How does an antibody grip a surface where oily side chains sit beside charged lysines and exposed backbone? This site on IraM, an anti-adapter protein from Escherichia coli, presents all three, and any polar group that a binder covers needs a substitute for the water it loses.

The target sequence: MKWIVIDTIIQPSCGISFSAIWGNMKMIIWYQSTIFLPPGSIFTPVKSGIILKDKEYPITIYNIAPFNKDLWSLLKSSQGCPP

The starting antibody Fv: VH: EVKLEESGGGLVQPGGSMKLSCAASGFDEPLPFIDWVRQSPEKGLEWVAEIISVKETKAIHYAESVKGRFTVSRDDSKSSVYLQMNSLRAEDTGIYYCSGNNFDYWGQGTLVTVSA VL: QVVLTQSPGIMSASPGEKVTITCSASSSVHEVYWFQQKPGTSPKLWIYSTSNLASGVPARFRGSGSGTSYSLTISRMEAEDAATYYCQQLSSSKYTFGGGTKLEIK

This is the structural model for those sequences.
């Protein structure tokens, strides 16, 4: 299934990235990756990471939740580490 | 009650032109992907084109068989995607579907007949 | 371009029989989708990402496979399962479909 990045927040102080994603529904993912996933990135999740532009990259997904506007706004404004 | 509806099909002569429409309704936000897929008895299901739109990012991809002849466009103010078909050939005959959300939603299809 | 070959092209099954439809890829792919289509209707997403049932799909359906070999299995055929089934792959920016398998009820 193709996933497309709507928006991405990088929180270097936590070592965690947050992306709003369209997959089978609109979601927020918490993850760690060696590559940046900017808005408009299209990838396929696989067992060991993601396929982006026909290459496999390791990614560690910590959590996936349904998209929530209030949560996303809080993540954008706080720049802090979520619980 | 989300819905995709195709329109604009009909009879056209070889070398002619036709524009198909795909109207989206009932969605809270514009779908990031919309694909055109056609179906004929001879070739079965065949992907035609994809239009991707997320924020300022836009991408359009075409099957090799239609590249240079077909153009996809999107008008989010009308919640619609269009397929402009030029230089039509007999092999373009078929039912044209628009599909969205990783092929989860499909319209009813619109028939295009290219015949002398 | 990846070519998907479905087998068989057409088959019949009695109610309660196990049904297996195969989809072979000309080169390795990451996942396969399956669609069900009945006459006079649009294709319906049936199985996505190889093994996940789409919403409303009965639990008797199963998708499996990897690499170049994929299958759709019905554990116990029912009359409503008579339809044409298509596989699809999503790799390398090109979508391709299999030729379809027409499944009939005896």
């Amino acid at each position: 299934m193709k996933w497309i990045v709507i928006d991405t927040i990088i929180q270097p102080s936590c070592g965690i990235s947050f992306s709003a994603i369209w997959g089978n529904m609109k979601m927020i993912i918490w993850y760690q990756s060696t590559i940046f996933l900017p808005p408009g990135s299209i990838f396929t999740p696989v067992k060991s990471g993601i396929i982006l532009k026909d290459k496999e990259y390791p990614i560690t997904i910590y959590n996936i939740a349904p998209f929530n506007k209030d949560l996303w706004s809080l993540l954008k404004s706080s720049q802090g580490c979520p619980p | 009650e989300v819905k995709l509806e195709e329109s604009g099909g009909g009879l056209v002569q070889p070398g002619g032109s036709m524009k198909l429409s795909c109207a989206a309704s009932g969605f809270d936000e514009p779908l990031p992907f919309i694909d055109w897929v056609r179906q004929s008895p001879e070739k079965g299901l065949e992907w035609v084109a994809e239009i991707i739109s997320v924020k300022e990012t836009k991408a359009i991809h075409y099957a090799e068989s239609v590249k240079g002849r077909f153009t996809v466009s999107r008008d989010d103010s009308k919640s619609s995607v269009y397929l402009q078909m030029n230089s039509l050939r007999a092999e373009d005959t078929g039912i044209y579907y628009c599909s969205g959300n990783n092929f989860d939603y499909w319209g009813q299809g619109t028939l295009v007949t290219v015949s002398a | 371009q990846v070519v998907l070959t479905q087998s068989p092209g057409i088959m019949s099954a009695s109610p309660g029989e196990k049904v297996t439809i195969t989809c072979s890829a000309s080169s390795s792919v990451h996942e396969v989708y399956w669609f069900q289509q009945k006459p006079g209707t649009s294709p319906k997403l049936w199985i996505y990402s190889t093994s996940n049932l789409a919403s409303g799909v009965p639990a008797r359906f199963r998708g499996s496979g990897s690499g170049t070999s994929y299958s759709l299995t019905i554990s116990r055929m029912e009359a409503e399962d008579a339809a044409t089934y298509y596989c699809q792959q999503l790799s390398s920016s090109k979508y391709t479909f299999g030729g379809g398998t027409k499944l009939e009820i005896k």

Residues are numbered sequentially along each chain, and those marked heavy or light belong to the antibody. All structures and shifts in binding described here come from computation, with none measured.

## Heavy 101 in CDR-H3

What does heavy N101V do to the starting design? It is predicted to impair binding. Heavy Asn101 hydrogen-bonds to target Trp22 and the backbone of target Asn24, which a valine side chain cannot do. That may explain the loss, though the new complex cannot be modelled reliably. The starting design remains the current lead.

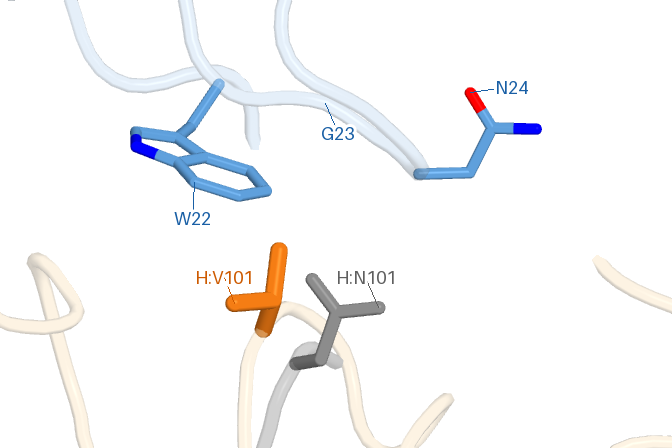
Heavy N101V beside target Trp22 and Asn24, with the old side chain gray, the new one orange and target residues blue. The close-ups each come from a single predicted structure, whose polar contacts are dashed; the text follows the consensus of the predictions, so the two can differ.

## CDR-H2 and CDR-L3 together

How does heavy V54L + heavy K58R + light S93D fare? The combination is predicted to be advantageous and becomes the current lead. Heavy Leu54 keeps valine's contact with target Ile4 and also reaches target Ile6. Light Asp93, where serine had no lasting partner, forms a salt bridge with target Lys2, despite lying near the negative charge of target Asp54. Neither residue at heavy 58 engages IraM consistently.

Nearby, heavy Phe33 gains target Trp3 while heavy Pro32 loses target Ile4. Wider hydrophobic coverage and the charge pair could both help, but no replacement can be credited alone.

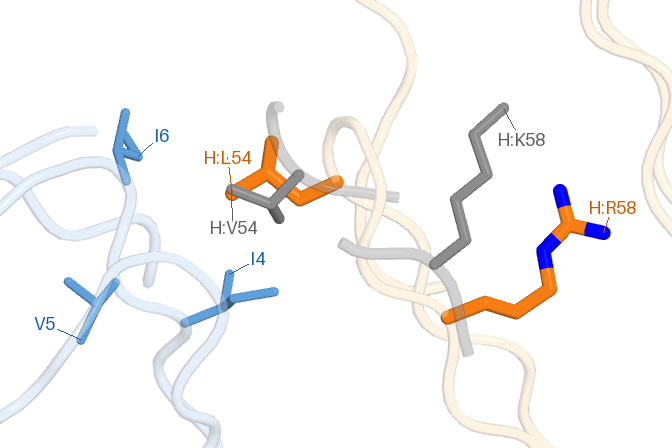
Heavy V54L + heavy K58R, with target Ile4, Val5 and Ile6.

## Heavy 33 and 101

What about heavy F33Y + heavy N101S? This pair is predicted to be severely damaging and is dropped. In the current lead, heavy Phe33 of CDR-H1 lies against target Lys2, Trp3, Ile4 and Trp22, while heavy Asn101 bonds to target Trp22 and Asn24. An added hydroxyl or a shortened polar side chain could upset this arrangement, but there is no dependable structure to show how.

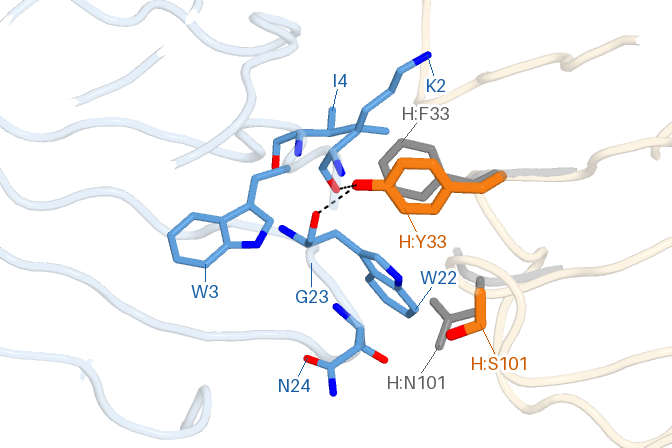
Heavy F33Y + heavy N101S, with target Lys2 to Ile4 and Trp22 to Asn24.

## Glycine at heavy 53

What happens when heavy S53G removes a CDR-H2 side chain? Binding is predicted to improve, making this the current lead. The serine had no persistent contact, and glycine only grazes target Ile4. Around it, however, heavy Pro32 regains target Ile4, heavy Phe33 reaches target Gly23, and heavy Arg58 takes over from heavy Thr57 against target Gly40. Glycine's small size and flexible backbone may let its neighbors settle more snugly.

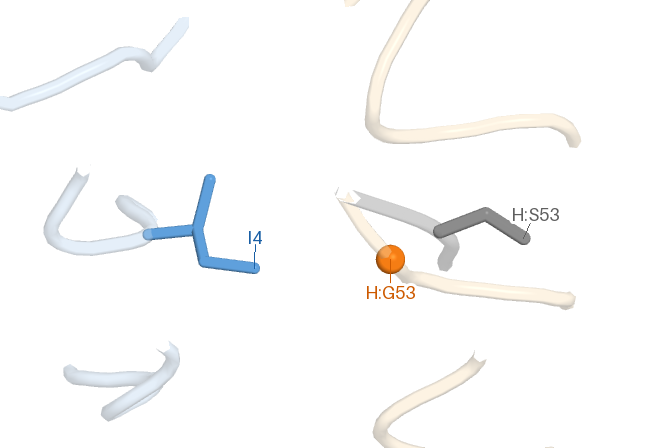
Heavy S53G beside target Ile4.

## Tyrosine at heavy 33

How does heavy F33Y behave alone? It is predicted to impair binding sharply, so phenylalanine stays. Tyrosine retains the contacts with target Lys2, Trp3, Ile4 and Gly23, adds target Trp22, and hydrogen-bonds to the target backbone at Lys2, Ile4 and Trp22. These richer contacts do not explain the result. Possibly burying the hydroxyl costs more than its bonds repay.

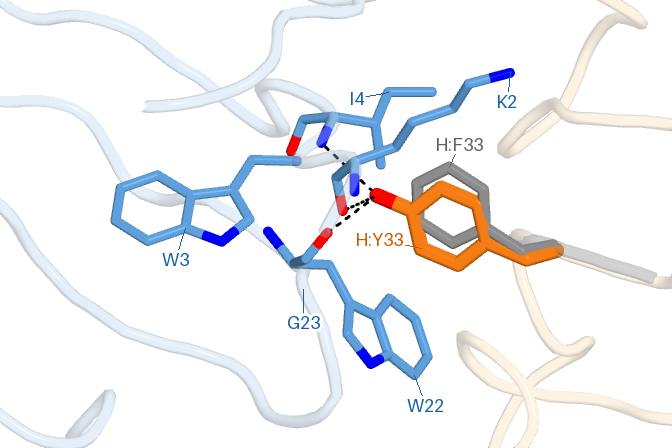
Heavy F33Y among target Lys2, Trp3, Ile4, Trp22 and Gly23.

## A ring at heavy 101

Does heavy N101Y suit CDR-H3? No, it is predicted to be highly damaging. Tyrosine rests against target Trp22 but gives up asparagine's bond to the target Asn24 backbone. Heavy Asn102 also loses its bond to the target Gly23 backbone, and heavy Pro32 leaves target Ile4. Together with the valine result, this suggests that the position needs a compact hydrogen-bonding group.

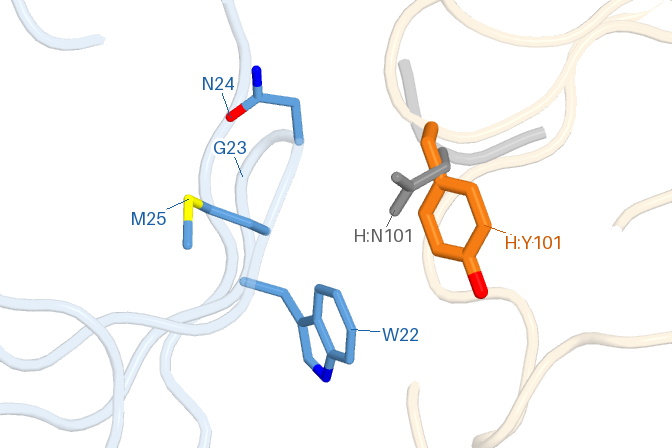
Heavy N101Y alongside target Trp22 to Met25.

## Leucine at heavy 53

What follows from heavy G53L? The replacement is predicted to impair binding greatly. Glycine skims target Ile4, whereas leucine finds no lasting partner, and the antibody shifts on IraM. Heavy Phe33 loses target Trp3 and Gly23, and heavy Leu54 loses target Ile6, although light Ser92 gains a hydrogen bond to target Asp54. The bulk appears to displace useful neighbors, and glycine is kept.

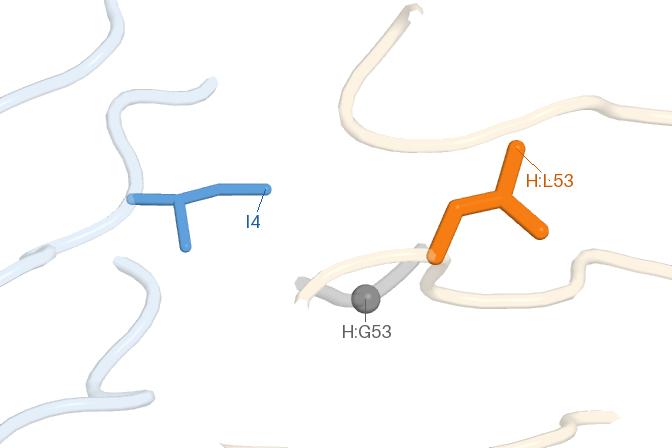
Heavy G53L near target Ile4.

## A pair of leucines in CDR-H2

And heavy G53L + heavy R58L? This design is also predicted to be strongly damaging. Neither leucine holds on to IraM, so arginine's contacts with target Ile4 and Gly40 vanish, and heavy Phe33 again loses target Gly23. Since heavy G53L is already costly alone, the share due to heavy R58L is unclear.

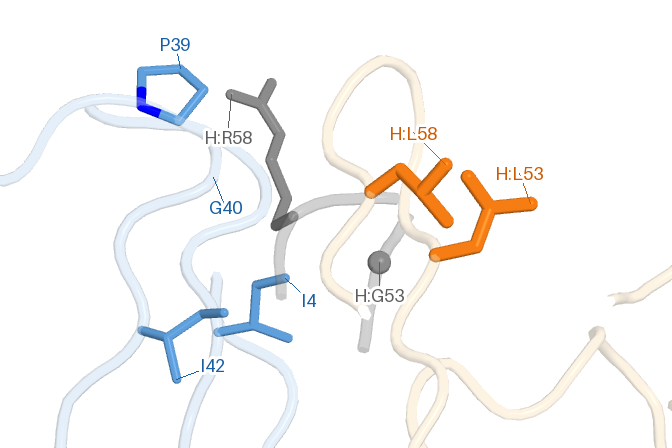
Heavy G53L + heavy R58L, with target Ile4, Pro39, Gly40 and Ile42.

## Methionine at heavy 102

Where does heavy N102M leave the antibody? Far behind the current lead, with binding predicted to be badly impaired. Heavy Asn102 in CDR-H3 touches target Met1 and hydrogen-bonds to the target backbone at Lys2 and Gly23. Methionine lacks the amide for those bonds, a plausible cause, although its placement is too uncertain to interpret.

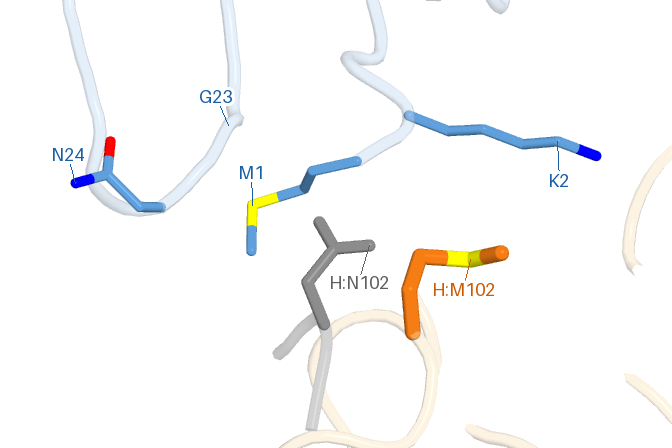
Heavy N102M with target Met1, Lys2, Gly23 and Asn24.

## Heavy 53 and light 95

What is the effect of heavy G53Q + light Y95H? It is predicted to be damaging, and neither replacement is kept. Glutamine loses glycine's faint touch on target Ile4, while histidine in CDR-L3 only brushes target Lys2, which tyrosine lay against. Light Asp93 loses its salt bridge to that lysine, and heavy Phe33 leaves target Gly23.

In exchange, light Ser92 bonds to target Lys2 and Asp54, and heavy Thr57 supplants heavy Arg58 at target Gly40. These gains apparently fall short, and either replacement could be responsible.

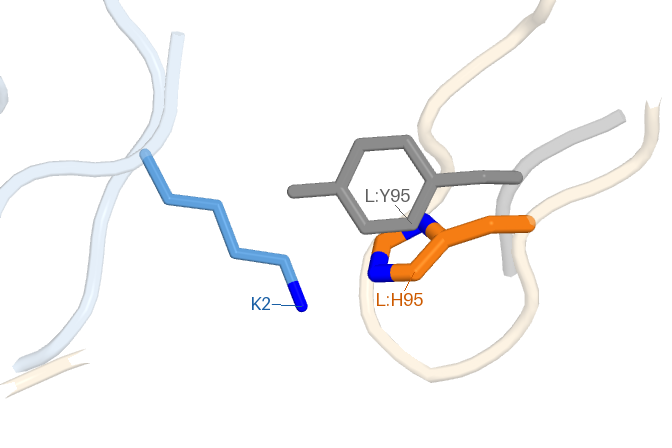
Light Y95H beside target Lys2.

## Replacements across three loops

How does heavy F33I + heavy N101V + light Y95F compare? It is predicted to impair binding severely. Heavy Ile33 keeps target Lys2 but loses the ring's contacts with target Trp3, Ile4 and Gly23. Heavy Val101 touches target Asn24 without bonding to it, and heavy Asn102 leans on target Lys2 but loses its bond to target Gly23. Light Phe95 meets target Lys2 as tyrosine did. The heavy-chain losses look the likelier cause, though this design cannot separate them.

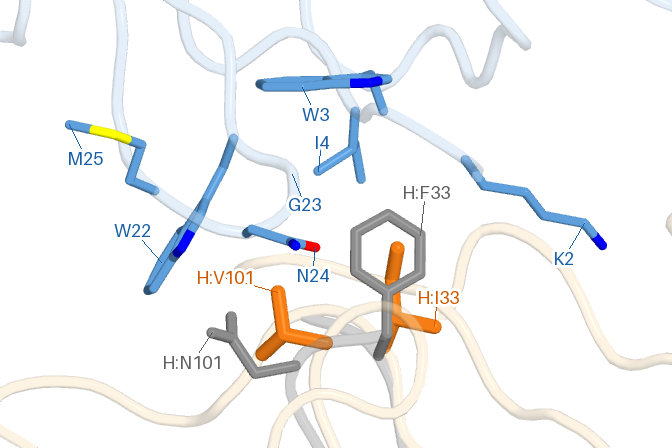
Heavy F33I + heavy N101V, with target Lys2 to Ile4 and Trp22 to Met25.

## Leucine at heavy 29

What comes of heavy E29L in CDR-H1? It is predicted to be very damaging, so glutamate stays. Leucine preserves the contact with target Trp22 but cannot form the salt bridge to target Lys26. Heavy Phe33 and heavy Asn102 also lose their hold on target Gly23. Glutamate probably fits because its carbon stem meets the ring while its charged tip meets the lysine.

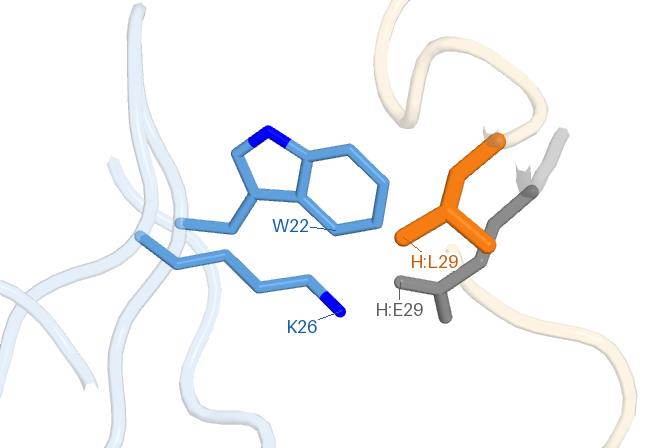
Heavy E29L with target Trp22 and Lys26.

## CDR-H1 and CDR-L1 together

Does heavy I34M + light Y33F change the picture? The pair is predicted to improve binding and becomes the current lead. Neither isoleucine nor methionine at heavy 34 maintains contact with IraM. Light Phe33 stays against target Met1 but lacks tyrosine's hydrogen bond to its backbone. The contacts leave the gain unexplained. Better internal packing or one less hydroxyl to bury might contribute, but neither replacement is tested alone.

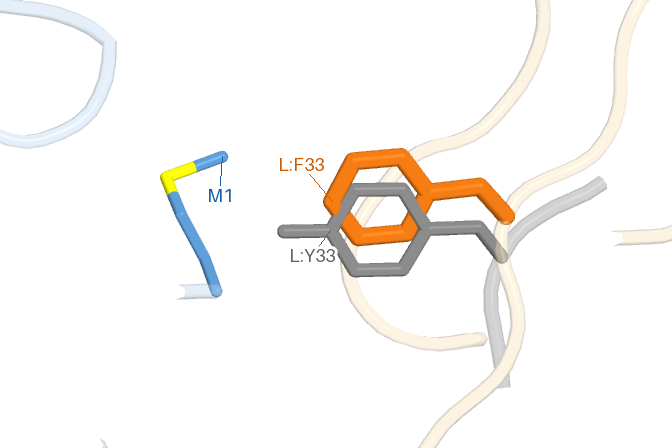
Light Y33F beside target Met1.

## Heavy 52 and light 48

What of heavy I52F + light Y48R? Together they are predicted to be highly damaging and are discarded. Heavy Phe52 in CDR-H2 keeps isoleucine's contact with target Ile42 and adds target Lys2. In the framework, light Arg48 abandons tyrosine's contact with target Met1 and scarcely reaches target Asn24. Heavy Arg58 loses target Ile4 and Gly40, and heavy Asn101 fits less closely against target Asn24. Uncovering the methionine or crowding CDR-H2 could each be at fault.

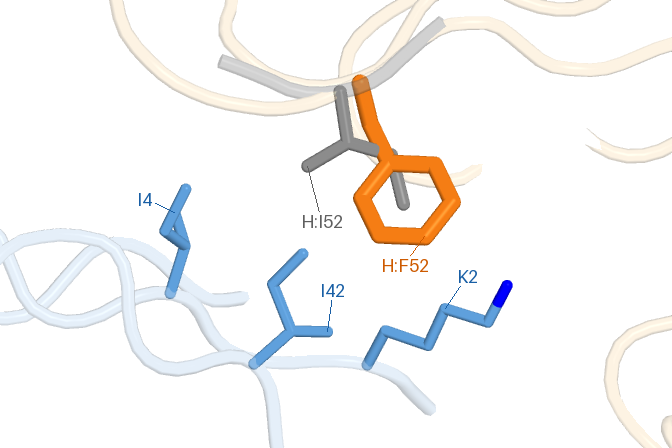
Heavy I52F with target Lys2, Ile4 and Ile42.

## Heavy 33, 53 and 54

How does heavy F33V + heavy G53A + heavy L54N turn out? It is predicted to impair binding greatly, and the current lead stands. Valine shrinks the side chain spanning target Lys2, Trp3, Ile4 and Gly23, alanine adds bulk near target Ile4, and asparagine makes the partner of target Ile6 polar. Any of these could hurt, but the modelled complex is too uncertain to say which.

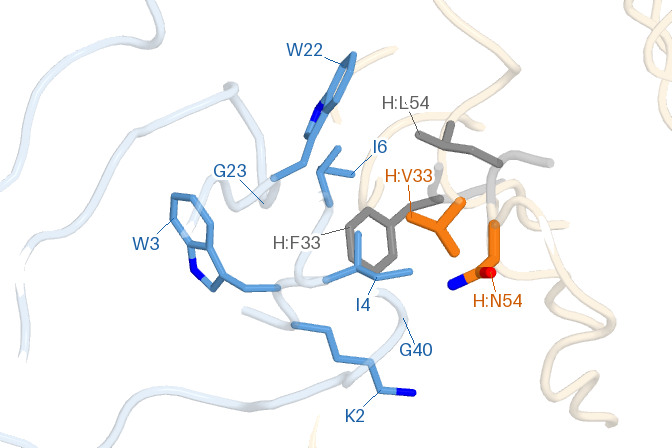
Heavy F33V + heavy L54N laid onto the earlier design's pose, with target Lys2, Trp3, Ile4, Ile6 and Gly23.

## What IraM asks of a binder

The best design overall carries heavy I34M + S53G + V54L + K58R and light Y33F + S93D. It is predicted to bind far better than the start, through a confidently modelled interface.

Its sequence: VH: EVKLEESGGGLVQPGGSMKLSCAASGFDEPLPFMDWVRQSPEKGLEWVAEIIGLKETRAIHYAESVKGRFTVSRDDSKSSVYLQMNSLRAEDTGIYYCSGNNFDYWGQGTLVTVSA VL: QVVLTQSPGIMSASPGEKVTITCSASSSVHEVFWFQQKPGTSPKLWIYSTSNLASGVPARFRGSGSGTSYSLTISRMEAEDAATYYCQQLSSDKYTFGGGTKLEIK

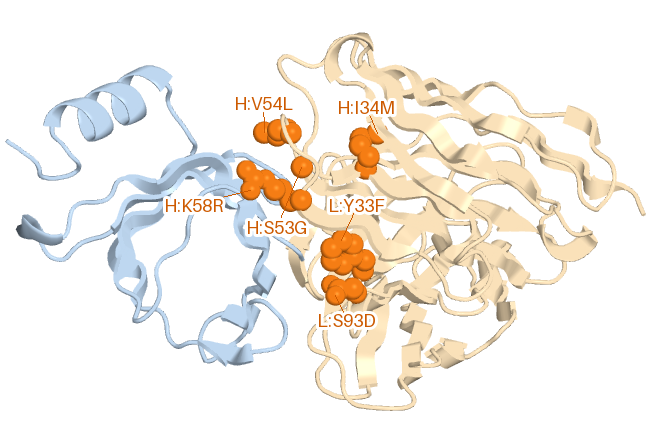
The final complex, with IraM pale blue, the antibody pale orange and side chains that differ from the start as orange spheres.

The predictions favor nonpolar cover for the target's strands: phenylalanine at heavy 33 over target Trp3 and Ile4, with heavy Pro32, Ile52 and Leu54 meeting target Trp22, Ile42 and Ile6, respectively. Aromatic rings at light 33 and 48 shelter target Met1, and glycine at heavy 53 seems to leave its neighbors room.

For the polar groups, they favor asparagines at heavy 101 and 102 to bond with the target backbone, and glutamate at heavy 29 to pair with target Lys26. Heavy Glu50 and light Asp93 offer acids to target Lys2, though neither is tested in isolation.

They argue against bulk at heavy 53, a hydroxyl on the heavy 33 ring, and trading the CDR-H3 amides or heavy Glu29 for greasier side chains.